Nanobody mutations against ferrous iron transport protein A

The surface covered by this nanobody (VHH) lies on bacterial ferrous iron transport protein A, where short helical segments meet strands and loops. It mixes charged, polar and hydrophobic side chains.

Target: MLRPLSDLKSGERGIVRELQGGRRLAARLAGLGLTPGALVGVVHNYGRGPLTVAVLHTRVALGLGQAARVLVETTEAER

Starting nanobody: EVQLVESGGGVVQPGGSLRLSCVASRINIGDNVMAWYRQTPGNQRDWLATINDDGDIVYADSVKGRFTVSRDNAKNTVYLQMNSLRPEDTALYYCRDMNRGYWGQGTLVTVSS

Every structure and binding effect here is computed, not measured. Residues are numbered sequentially along each chain, not by an antibody scheme. Each step mutates the running best, initially the starting nanobody, and is compared with it.

1. The starting nanobody has no reliable placement on the target, so its contacts are unknown. What does N52Y+G101S, in CDR2 and CDR3 respectively, do? Result: The pair underperforms in silico and is dropped. The pose stays uncertain, so contacts offer no explanation.

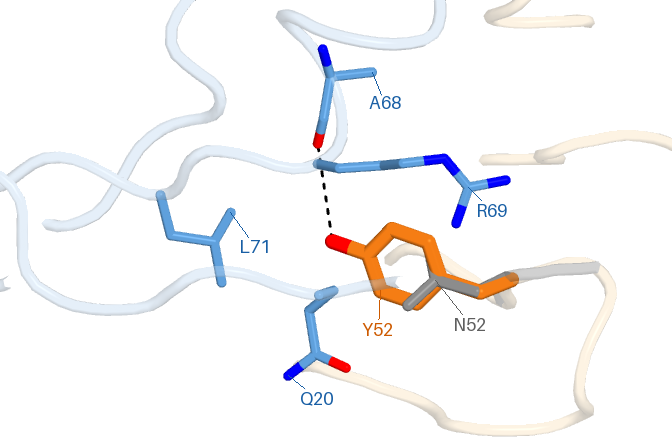
N52Y near target Q20, A68, R69 and L71, with the old binder laid onto the new pose, the old side chain gray, the new one orange and target residues blue. The close-ups each come from a single predicted structure, whose polar contacts are dashed; the description keeps to bonds found in a majority of the models.

2. How does V33K, which puts a positive charge in CDR1, compare? Result: The predicted effect is negative, and valine stays. Neither version docks convincingly enough to show why.

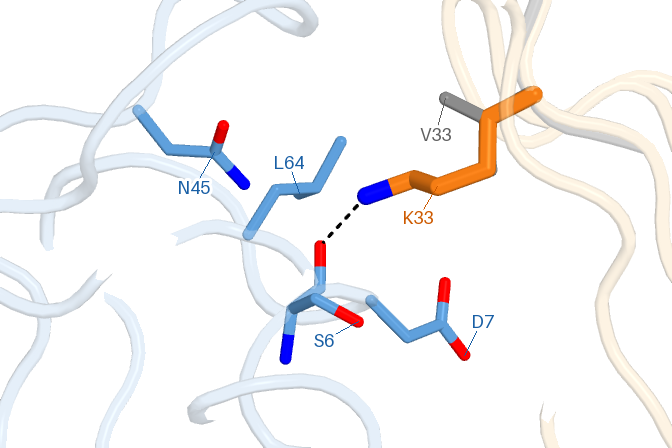
V33K near target S6, D7, N45 and L64, with the old binder laid onto the new pose.

3. What happens when R96Y trades a CDR3 arginine for an aromatic ring? Result: The mutant is inferior by the score and is set aside, its placement still unresolved.

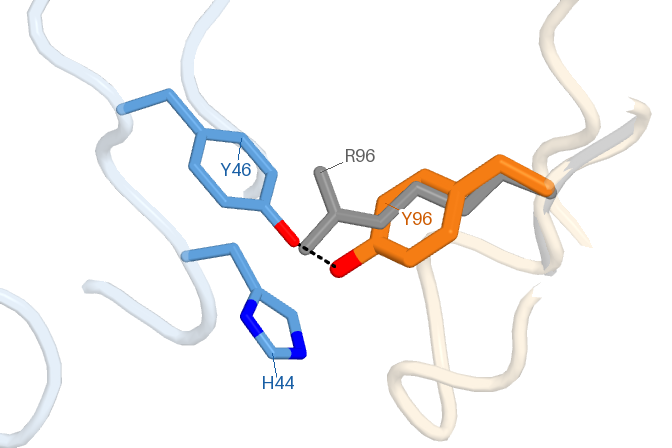
R96Y near target H44 and Y46, with the old binder laid onto the new pose.

4. What follows from D54F+R96H, which replaces charged residues in CDR2 and CDR3 with rings? Result: This design underperforms in silico and is discarded. No dependable pose emerges, and the two effects cannot be separated.

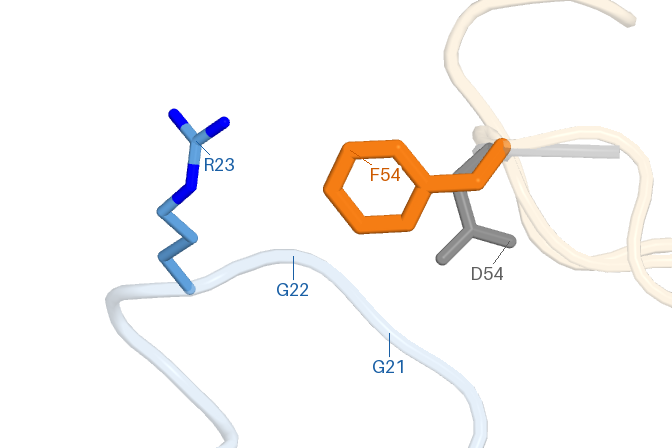
D54F near target G21, G22 and R23, with the old binder laid onto the new pose.

5. How does an aliphatic side chain fare in CDR3, with R96L? Result: The predicted effect is negative, so arginine remains. There are still no trustworthy contacts to interpret.

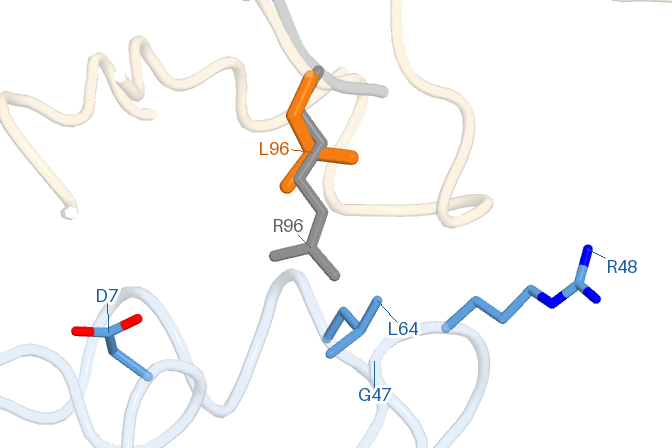
R96L near target D7, G47, R48 and L64.

6. In CDR2, D53E+V58K lengthens an acid and adds a positive charge. What does the pair do? Result: It outperforms in silico and becomes the running best, now with a credible pose. E53 forms a salt bridge with target R69, while K58 forms one with target E18 and rests against target Q20 and L71. Complementary charges probably help fix the orientation, though neither mutation is tested alone.

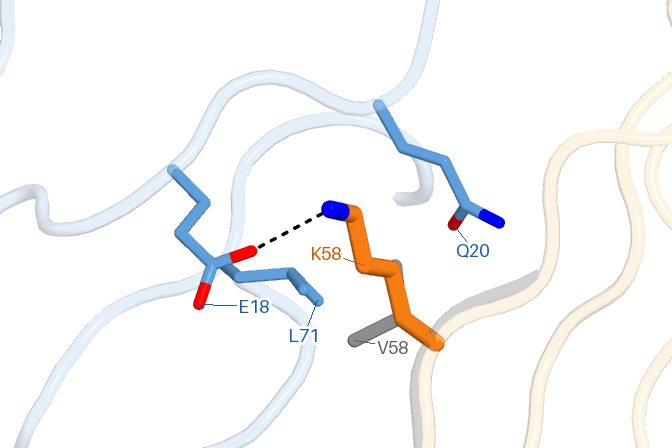
V58K near target E18, Q20 and L71, with the old binder laid onto the new pose.

7. In this running best, R96 forms a salt bridge with target D7. What does R96Y do here? Result: The modelled interaction gets weaker, and the mutation is rejected. The pose becomes uncertain again. Tyrosine cannot supply a positive charge for target D7, a plausible reason that also fits the earlier replacements of R96.

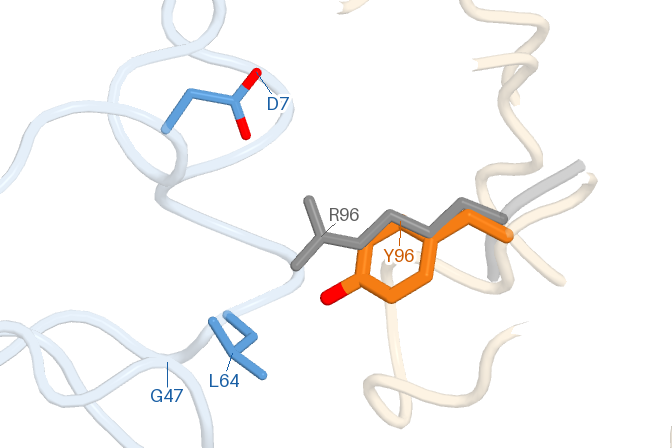
R96Y near target D7, G47 and L64.

8. G101 in CDR3 only grazes target L64. What comes of giving it a side chain with G101T? Result: The score is essentially unchanged, and glycine stays. Threonine brushes target G47, R48 and L64, apparently too lightly to matter.

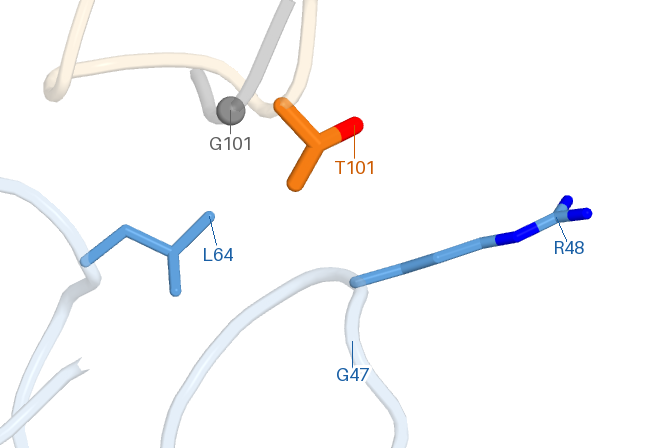
G101T near target G47, R48 and L64.

9. T50 in CDR2 lies against target Q20 and shares a backbone hydrogen bond with it, while N99 in CDR3 skims target L64 and G65. How does T50I+N99Y fare? Result: It is far inferior by the score and is dropped. The model no longer settles on a pose. Either larger side chain might crowd the interface, but the cause is not isolated.

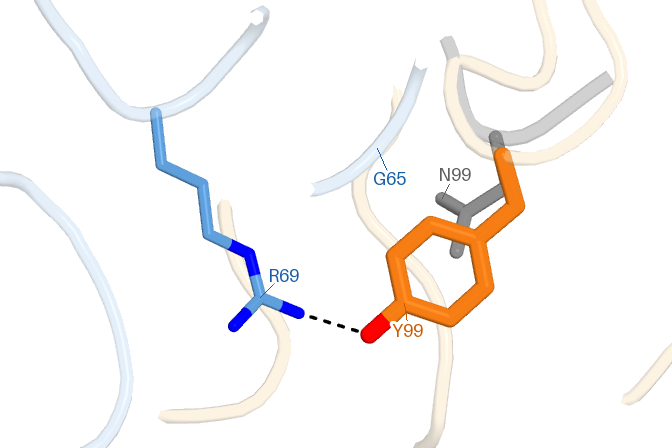
N99Y near target G65 and R69.

10. What about N99D, which keeps the size of that lightly touching residue but makes it acidic? Result: The modelled interaction gets stronger, and this becomes the running best. D99 joins E53 in forming a salt bridge with target R69. Since the shape hardly changes, charge is the likely source of the gain.

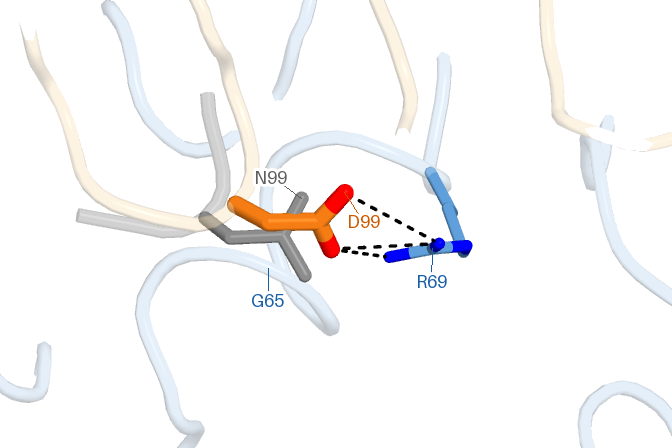
N99D near target G65 and R69.

11. With R96 paired to target D7 and G101 at the edge of target L64, what is the effect of R96Q+G101Y? Result: The design underperforms badly in silico and is discarded. Its placement is unreliable. Loss of the arginine's charge would fit step 7, although the bulky tyrosine may contribute.

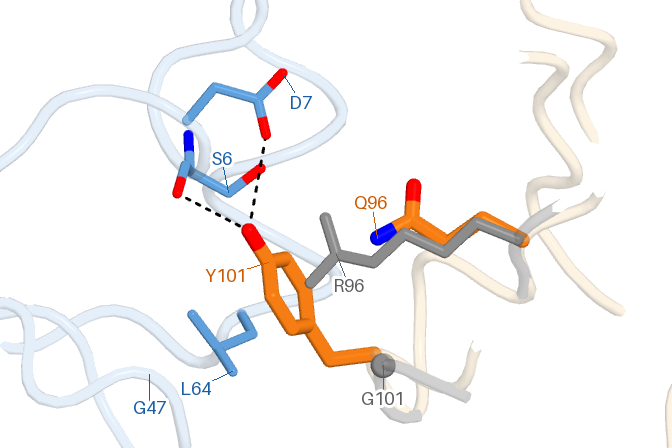
R96Q+G101Y near target S6, D7, G47 and L64.

12. M98 in CDR3 sits against target P4 and A68, and G101 has only its faint contact with target L64. What does M98L+G101L do? Result: The predicted effect is negative, so neither is kept. L98 retains target A68 but loses P4, while L101 leans on target R48 and L64. Branched leucine may lack methionine's reach, though either mutation could be responsible.

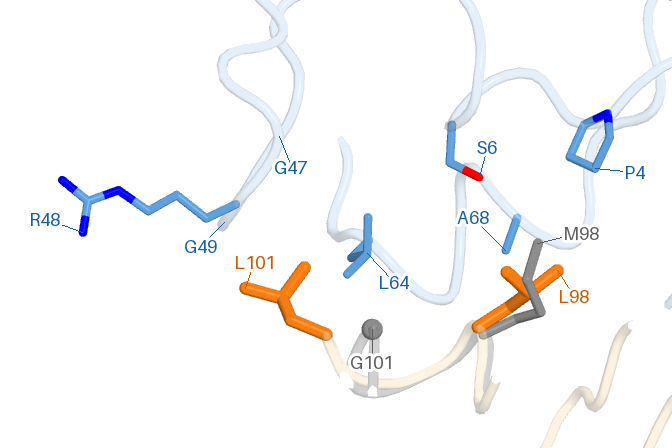
M98L+G101L near target P4, S6, G47, R48, G49, L64 and A68.

13. D56 in CDR2 has a backbone hydrogen bond with target Q20, and D99 pairs with target R69. How does D56K+D99S compare? Result: The modelled interaction gets much weaker, and both aspartates stay. K56 merely brushes target Q20, and S99 only skims target L64 and G65. Step 10 suggests that losing the salt bridge is costly, and the missing hydrogen bond may add to that.

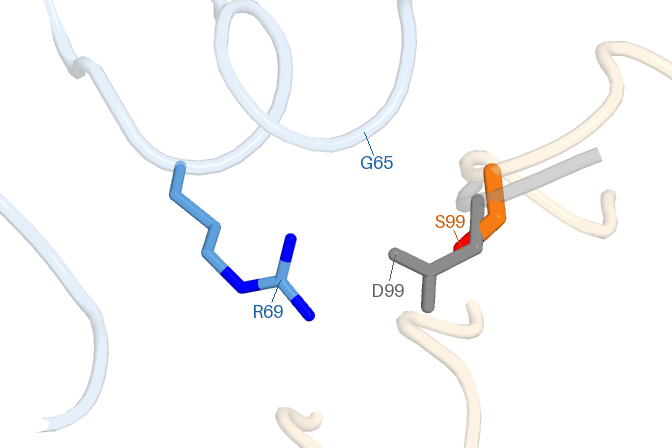
D99S near target G65 and R69.

14. V33 in CDR1 rests on target R69, while N52 in CDR2 is in slight contact with target Q20 and G21. What happens with V33D+N52Q? Result: The pair is far inferior by the score and is rejected. Yet D33 forms a salt bridge with target R69, and Q52 contacts target Q20 and R69 and hydrogen bonds to the backbone of target G21. These contacts do not explain the drop. One possibility is that another acid near E53 and D99 costs more in repulsion and lost hydration than it returns.

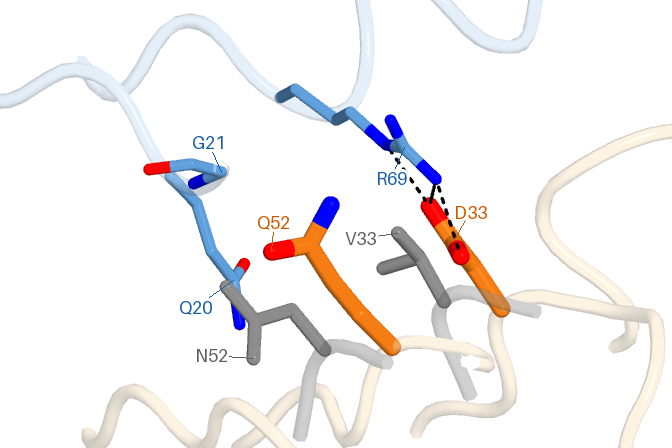
V33D+N52Q near target Q20, G21 and R69.

15. I57 in CDR2 grazes target Q20, as G101 does target L64. Where does I57T+G101L leave the design? Result: It underperforms in silico and is not carried forward. T57 still only grazes target Q20, and L101 lies against target L64. The contacts reveal no clear cause, but as in step 12, added packing at position 101 brings no net gain.

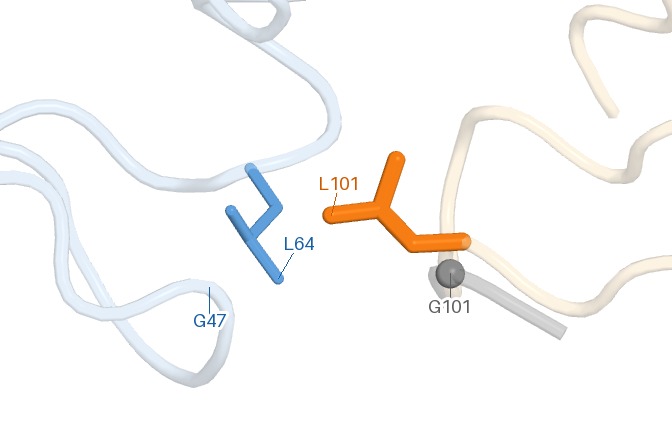
G101L near target G47 and L64.

16. What does V33L, a modest enlargement of the CDR1 residue resting on target R69, do? Result: The predicted effect is strongly positive, making this the running best. Leucine reaches target A68 as well as R69. Nearby, T50 exchanges its packing against target Q20 for a further hydrogen bond to it. Leucine probably fills a nonpolar space by the alanine and the arginine's hydrocarbon stem, which would also fit the poorer showing of designs with a charge at position 33.

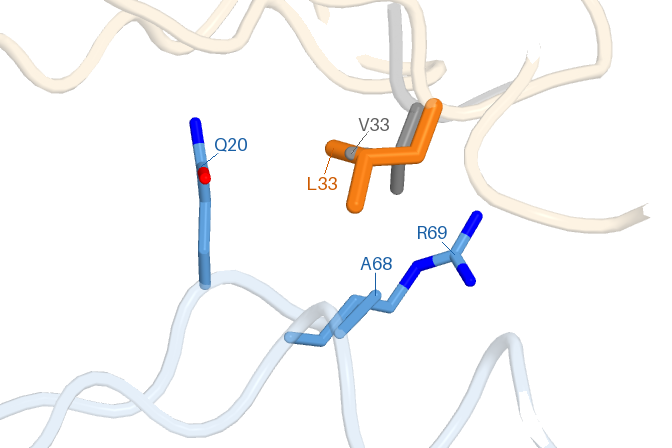
V33L near target Q20, A68 and R69.

17. N52 now sits snugly against target Q20. How does the longer, positively charged N52R fare? Result: The modelled interaction gets weaker, so asparagine stays. R52 contacts target Q20 and G21, but T50 loses its newly gained hydrogen bond to target Q20. Bulk here may disturb the neighbouring fit, consistent with the tyrosine and glutamine versions, though those came with other mutations.

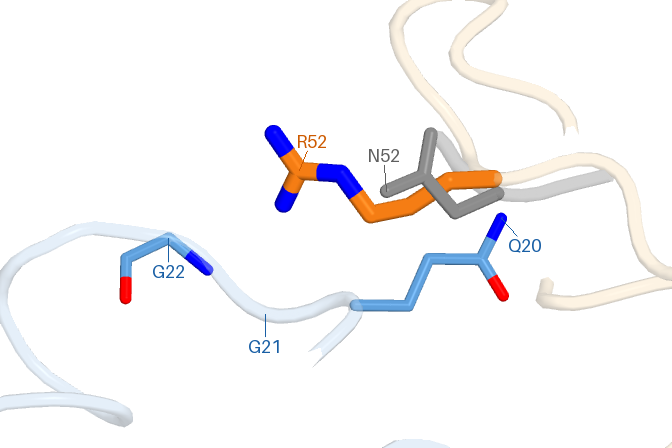
N52R near target Q20, G21 and G22.

The overall best is the step 16 design, carrying V33L+D53E+V58K+N99D. It far outperforms the start in silico, and its interface is predicted with confidence.

Final nanobody: EVQLVESGGGVVQPGGSLRLSCVASRINIGDNLMAWYRQTPGNQRDWLATINEDGDIKYADSVKGRFTVSRDNAKNTVYLQMNSLRPEDTALYYCRDMDRGYWGQGTLVTVSS

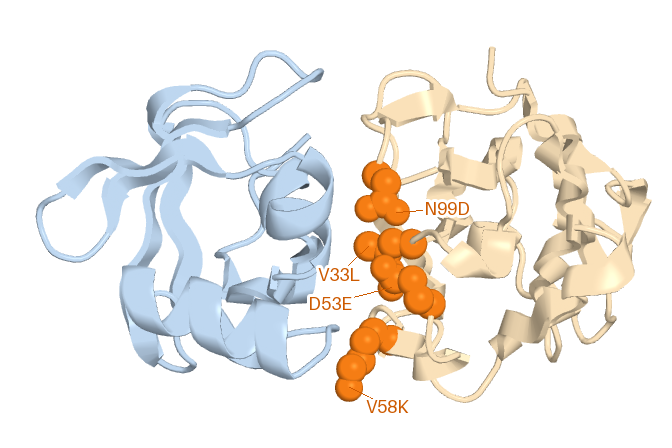
The whole final complex, with the target pale blue, the binder pale orange and the side chains that differ from the start as orange spheres.

The predictions favor a binder that matches this target's charges: acids at positions 53 and 99 for target R69, lysine at 58 for target E18, and arginine at 96 for target D7. They also favor nonpolar contact, with leucine at 33 against target A68 and R69 and methionine at 98 against target P4 and A68. Around target Q20, the preferred design keeps the compact polar residues T50, N52 and D56. The binder's framework takes part too, although it is never varied: Y37 hydrogen bonds to target D7, and W47 covers target L2, P4 and L71.

The predictions argue against replacing R96 and, less firmly because most evidence comes from paired mutations, against losing the acid at 99, placing a charge at 33 or enlarging position 52. Extra bulk at 101 shows no benefit in any design tried.